Mutations in a nanobody designed against the iron-sulfur cluster assembly protein CyaY

The nanobody covered one face of the N-terminal helix of CyaY and reached onto a neighboring patch of strand and loop. This surface mixed acidic side chains and histidines with small aliphatic and aromatic residues. All structures and outcomes were computed rather than measured, so every effect on binding is a prediction.

The target sequence was: MKDHEYHALTDAFFQYVEDTVDAGYPDIDCERAGGVLTLSFENKTKVIINKQEPLHQIWVATRENGFHFELQGESWIDNRFGHELKTLLSKACTTQAGEPVQFP

The starting nanobody was: QLQLVESGGGLVQPGGSLRLSCEASGFDFRRYLMGWYRQAPGKQRELVAYILSTGGTSYADSVKGRFTISRDNAKNTVYLQMNSLRPEDTAIYYCAKITYSGGSGIADYWGKGTPVTVSS

The predicted pose of the binder on its target:
């Protein structure tokens, strides 16, 4: 994957997360700064999503763990635990929000 | 409803210039990443350039320094200024609304395309 393709894909993903949160989850604050997207929850915890351009990865830090997602075929898969990116985000955000949160 | 209409393509000599335009309607243009793709005969469609809603840009290495993407949010229009054109730039050029569709997929709507031929 070329760098400009990585950036297009990750910028589109960041926009998707922002739009999902803004449309459906007013209690979650979503803030983008450069290559970092921060979700802030009412219980003062965060989910931090950042680009890792040299590795063509997406890194996610939740309250409980850190994940390093890489593109495996058609899916973003965490190389530590094997989670799929949208599924992991949905699960982490549900836990930290205390209510169902889905990234469909 | 949702429409992307490309224009500005044509026949041009090597070293020449063209300016492509894409008018968008049926969605909130200012909120989305917009891009230009191209497809040469027998090739896969490839990303040429994209522009963020906030104006940041990125380019394929093959076009850096020659092509410039820009947008006018008031006119719902994205542009591709193509300078120093080469025969290998010959393709159908497509405007795209870029959104994440899961995995490696990022384009969910395409225009009909505008053909560009660079030939002596």

Residues were numbered sequentially along each chain, not by an antibody scheme. Each mutant was made from the best nanobody so far, called the template, and compared with it.

With L33V, the binder was predicted to hold the target less firmly. L33, in CDR1, had rested against target D11 and Q15 on the helix, and the shorter valine probably reached them less well. The mutant could not be placed reliably on the target, and leucine stayed.

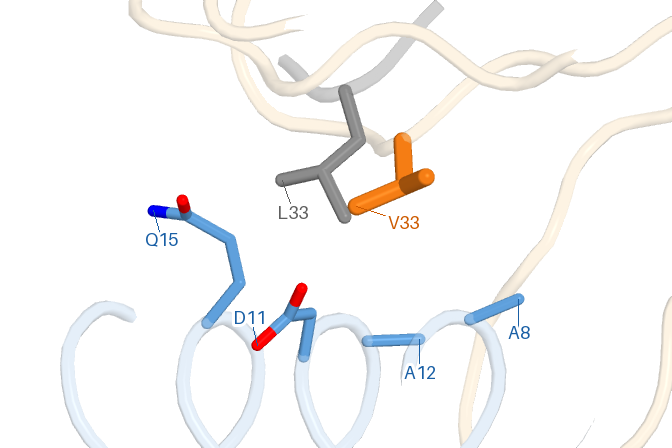
L33V beside target A8, D11, A12 and Q15, with the old side chain in gray, the new one in orange and target residues in blue. Throughout, dashed lines are the polar contacts of just the one model drawn; only those that persist from model to model count as bonds in the text.

S101G, compared with the template, was far weaker in predicted binding. S101, in CDR3, had no lasting target contact, and the mutant had no dependable pose, so contacts did not explain the loss. Glycine may have made the loop too flexible.

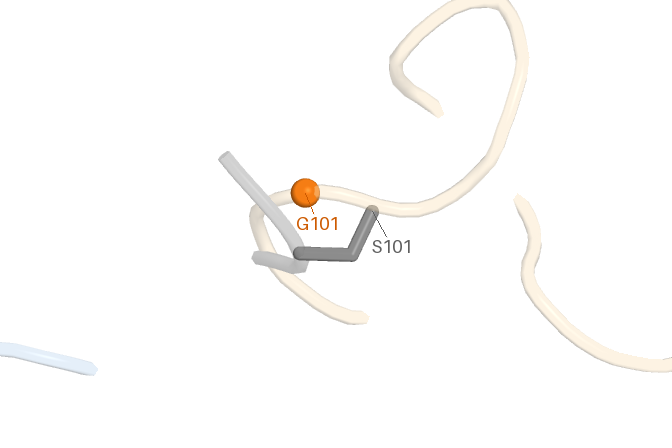
S101G, with no target residue near enough to be drawn.

Owing to Y50M + Y100A, the modelled complex weakened greatly. Y50, in CDR2, had lain against target H7, A8 and D11, hydrogen bonding to the backbone of the first two and to D11. Y100, in CDR3, had covered target L9, A12, F13 and Y16. Without these rings no clear binding arrangement emerged, although neither mutation could be blamed separately.

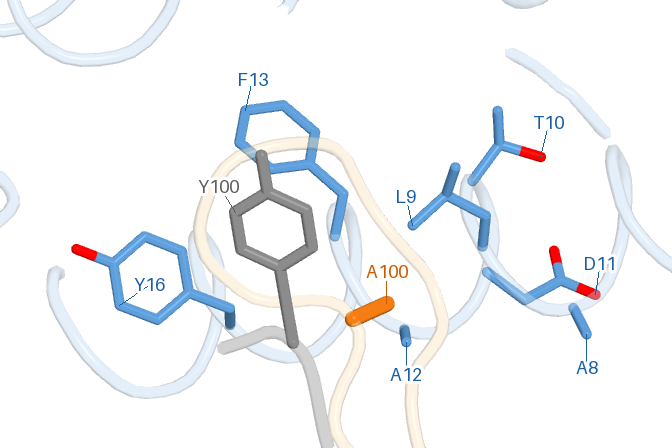
Y100A laid onto the template's pose, with target residues including L9, A12, F13 and Y16.

In the calculations, S104H + A107R appeared to compromise binding. Within CDR3, S104 had hydrogen bonded to E74 in a target loop, whereas A107 had no steady partner. The mutant's placement was too uncertain to assign new contacts.

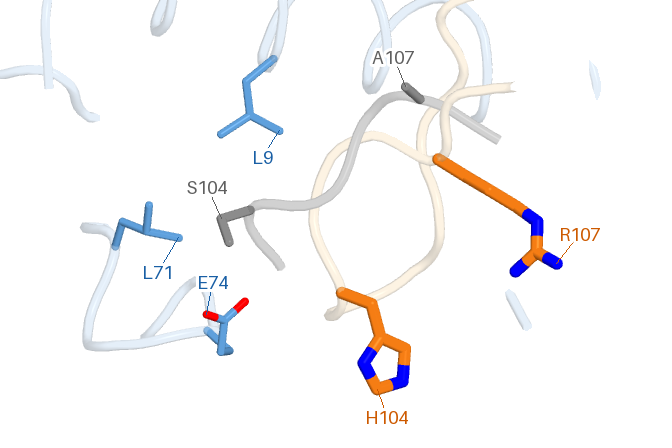
S104H + A107R laid onto the template's pose, with target L9, L71 and E74.

With S104H alone, the binder was predicted to hold the target far less firmly. Its pose was again unresolved, and the bulkier histidine may have disrupted the bond to target E74. The milder loss in the preceding mutant suggested that A107R had offset some of the damage.

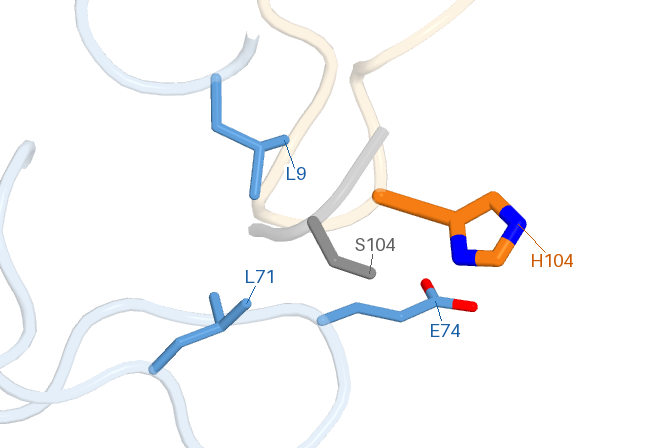
S104H beside target L9, L71 and E74.

S104H + I106V, set against the template, gave a much weaker predicted complex. I106, in CDR3, had contacted target A8 and L9, and valine offered one carbon fewer. No reliable pose was found. Because S104H alone was already so costly, the effect of valine was unclear, and the starting design remained the template.

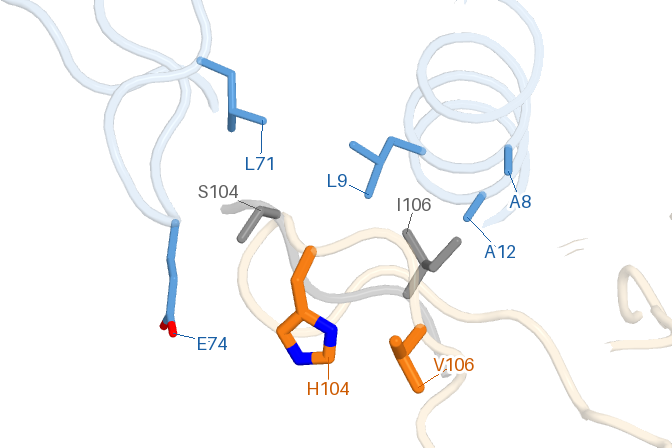
S104H + I106V beside target A8, L9, A12, L71 and E74.

Owing to Y32V, the modelled complex strengthened. Neither tyrosine nor valine at this CDR1 position touched the target consistently, so the gain had no direct explanation in contacts. Valine may have helped position its binder neighbors, L33 and R31, the latter a salt-bridge partner of target D19. This mutant became the template.

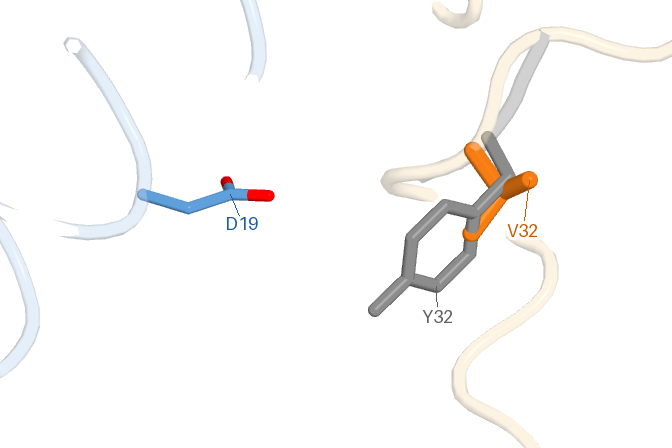
Y32V with target D19.

On the new template, S104H appeared to compromise predicted binding. Serine had contacted target L71 and hydrogen bonded to target E74, whereas histidine only grazed target L9 and G73. The hydrogen bond from the backbone of binder G103 to target W76 also disappeared, suggesting that the larger side chain had shifted the loop. Serine was kept.

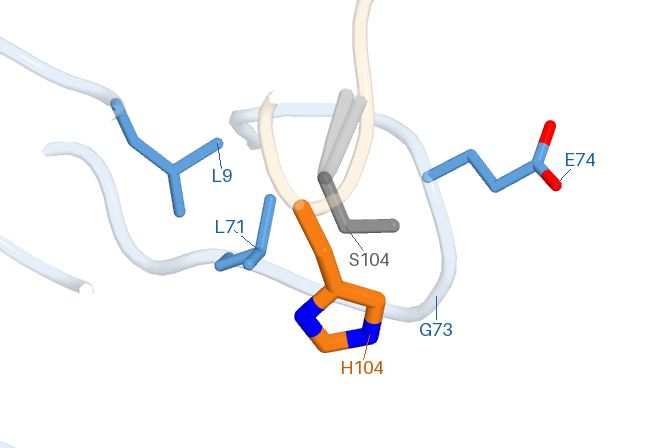
S104H beside target L9, L71, G73 and E74.

With G103R, the binder was expected to hold the target less firmly. G103, in CDR3, had used its backbone to hydrogen bond with target W76 and the backbone of target E74. Arginine merely brushed E74, despite their opposite charges. Binder Y50 also lost its bond to target A8, Y100 its contact with target L9, and S104 its bond to target E74. The long side chain seemed to unseat the binder well beyond the mutated site.

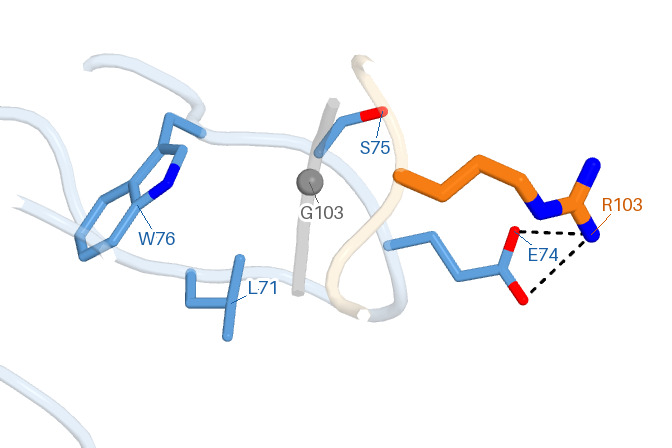
G103R beside target L71, E74, S75 and W76.

S58D, relative to the template, was stronger in predicted binding. The CDR2 serine had scarcely reached target H4, near the start of the helix, while aspartate settled against it. A slightly larger, acidic side chain plausibly suited a histidine neighbor, although no salt bridge was seen. S58D was carried forward with Y32V.

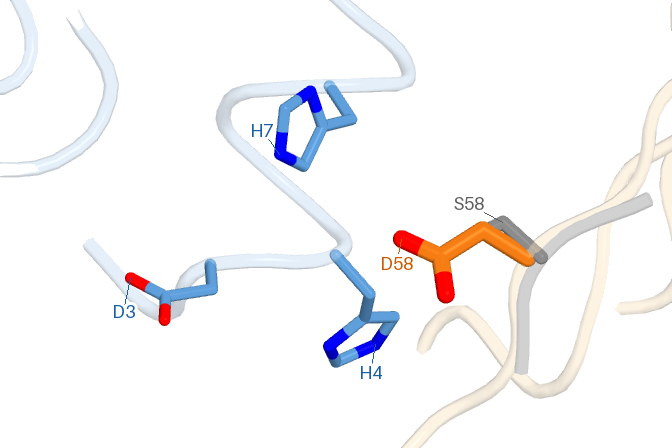
S58D beside target D3, H4 and H7.

Owing to Y50I + Y100N, the computed complex weakened sharply. Y50 had retained its hydrogen bonds and packing with target H7, A8 and D11, and Y100 had reached target K86 as well as L9, A12, F13 and Y16. The mutant had no well-defined pose. Isoleucine lacked the hydroxyl and asparagine the broad nonpolar face of tyrosine, but their shares of the loss could not be separated.

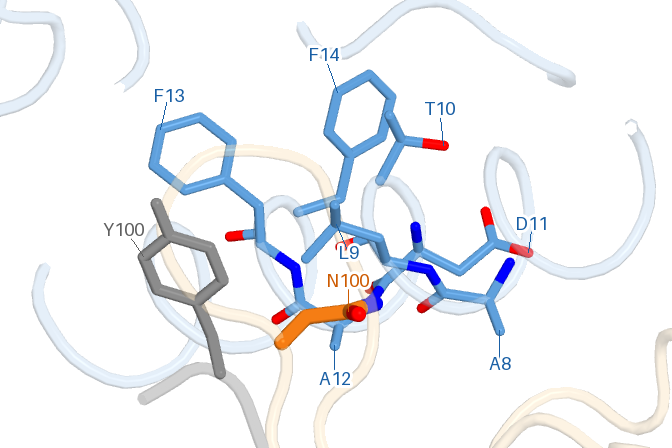
Y100N laid onto the template's pose, with target residues including A8, L9, A12 and F13.

According to the modelling, S104K appeared to impair binding. Lysine replaced the serine's hydrogen bond to target E74 with packing and a salt bridge to the same residue. Elsewhere, binder Y100 gained contact with target W76, but binder I106 lost target A8. The charge pair apparently did not repay the rearrangement of CDR3, and the template was unchanged.

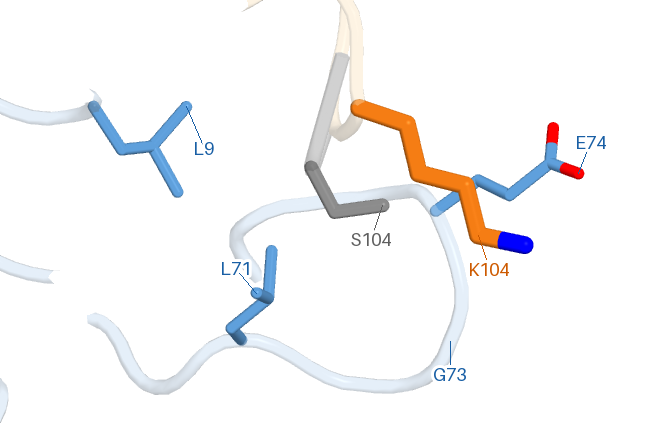
S104K beside target L9, L71, G73 and E74.

With D28I + G103P, the binder was predicted to hold the target more firmly. Position 28, in CDR1, made no stable contact before or after. At position 103, the glycine's backbone hydrogen bond to target W76 gave way to a proline ring nestled among target L9, L71, E74, S75 and W76. Compact and rigid, proline may have filled this partly hydrophobic patch while steadying the loop, although neither mutation was tested alone. Both entered the template.

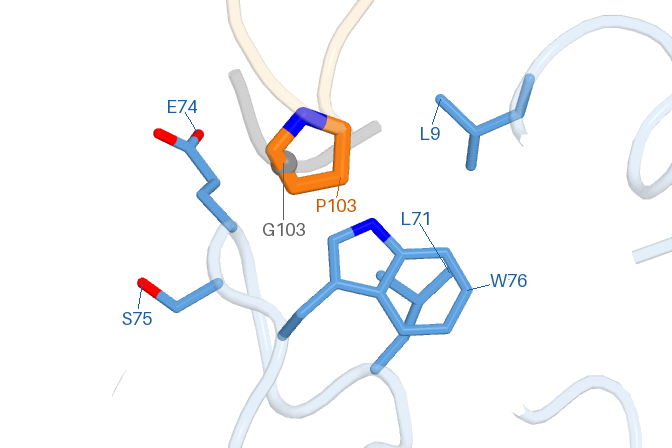
G103P beside target L9, L71, E74, S75 and W76.

L33V, compared with this template, was far weaker in predicted binding. Leucine had now spanned target D11, A12 and Q15, and the valine mutant again lacked a trustworthy pose. The gains elsewhere had apparently not removed the need for leucine's reach.

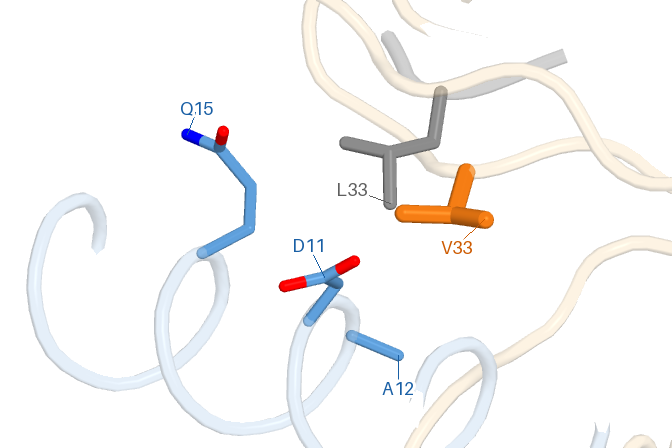
L33V beside target D11, A12 and Q15.

Owing to I106M, the modelled complex weakened. Isoleucine had contacted target A8, L9 and A12. Methionine kept the first two but lost A12, and binder P103 lost contact with target L9. Since both side chains were hydrophobic, the branched shape of isoleucine probably made the difference, and it was retained.

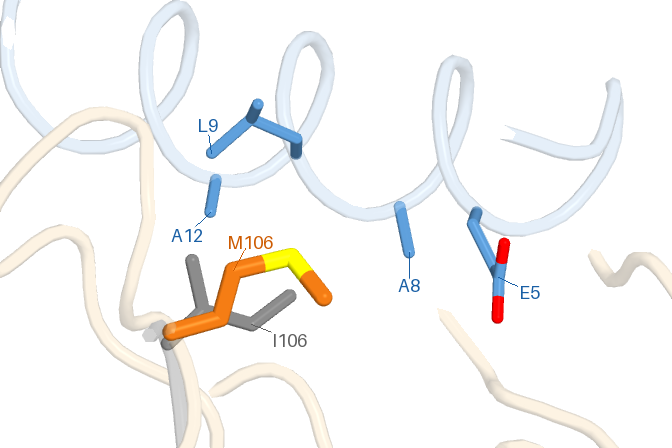
I106M beside target E5, A8, L9 and A12.

In the predictions, L52A appeared to compromise binding severely. L52, in CDR2, had leaned on target D11, which alanine hardly reached. Binder R31 gained a salt bridge with target D22, but binder P103 lost target L9 and W76, and I106 lost target A12. Leucine may therefore have propped the nanobody at an angle that kept CDR3 seated, and it stayed in the template.

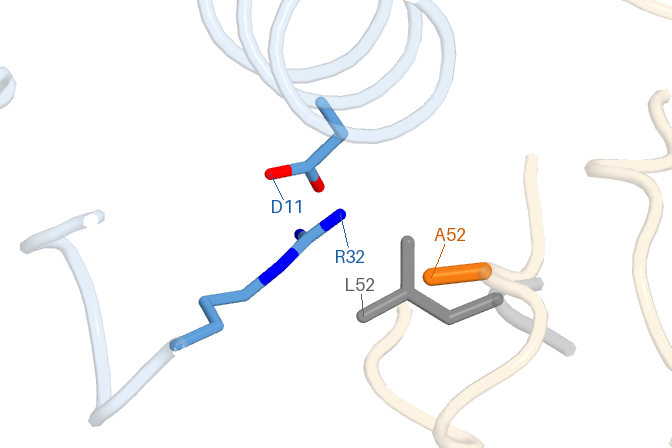
L52A beside target D11 and R32.

With S104H on this template, the binder was predicted to hold the target about as firmly as before. Serine now made only glancing contact with target E74, while histidine lay against E74 and hydrogen bonded to the backbone of target G73. The mutation may have been tolerated because, in the loop containing P103, there was no longer a serine hydrogen bond to lose. It brought no clear gain and was not kept.

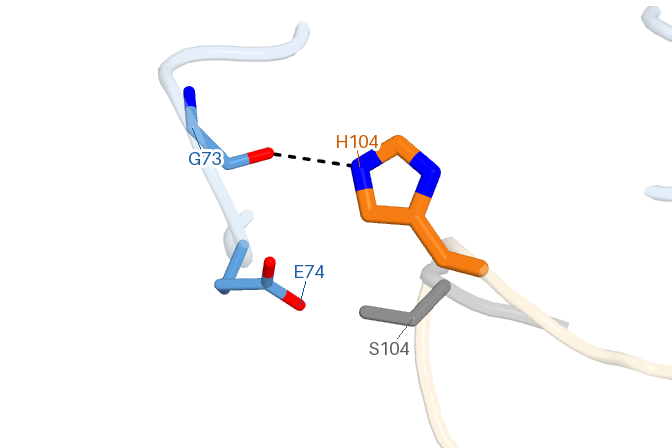
S104H beside target G73 and E74.

The best design carried D28I + Y32V + S58D + G103P. It was predicted to bind far better than the starting nanobody, and its interface was modelled with confidence.

Its sequence was: QLQLVESGGGLVQPGGSLRLSCEASGFIFRRVLMGWYRQAPGKQRELVAYILSTGGTDYADSVKGRFTISRDNAKNTVYLQMNSLRPEDTAIYYCAKITYSGPSGIADYWGKGTPVTVSS

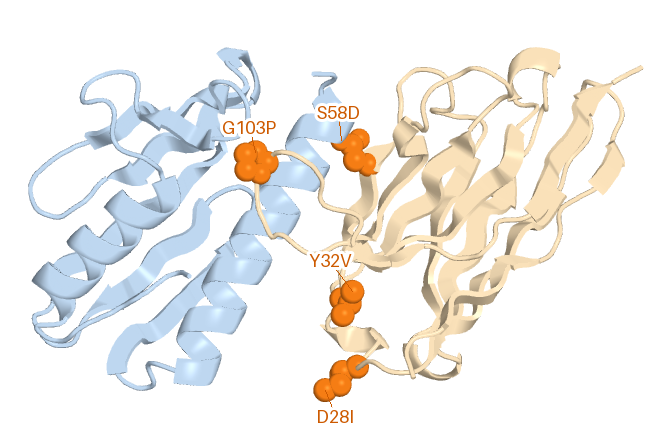
The final complex, with CyaY in pale blue, the nanobody in pale orange and the side chains that differ from the start as orange spheres.

Overall, the predictions favored a binder that laid aromatic and branched hydrophobic side chains along the CyaY helix. Binder Y50 supplied a ring and hydrogen bonds around target H7, A8 and D11, and Y100 a broad surface over target L9, A12, F13 and Y16. Leucine was preferred to shorter residues at binder positions 33 and 52, beside target D11, and isoleucine to methionine at 106. At one end of this stretch, binder D58 joined framework L47 and A60 around target H4, and at the other, binder R31 paired with target D19. The patch around target L71 and W76 accommodated a compact proline at binder position 103, favored together with I28, while valine was preferred to tyrosine at the noncontacting position 32.

The predictions disfavored replacing both interface tyrosines, shortening L33 or L52, and placing glycine at binder position 101. They also disfavored long cationic side chains at 103 or 104, even beside the acidic target E74, and histidine at 104 was at best neutral. On this surface, a new salt bridge did not improve predicted binding when it came at the cost of the close fit of CDR3.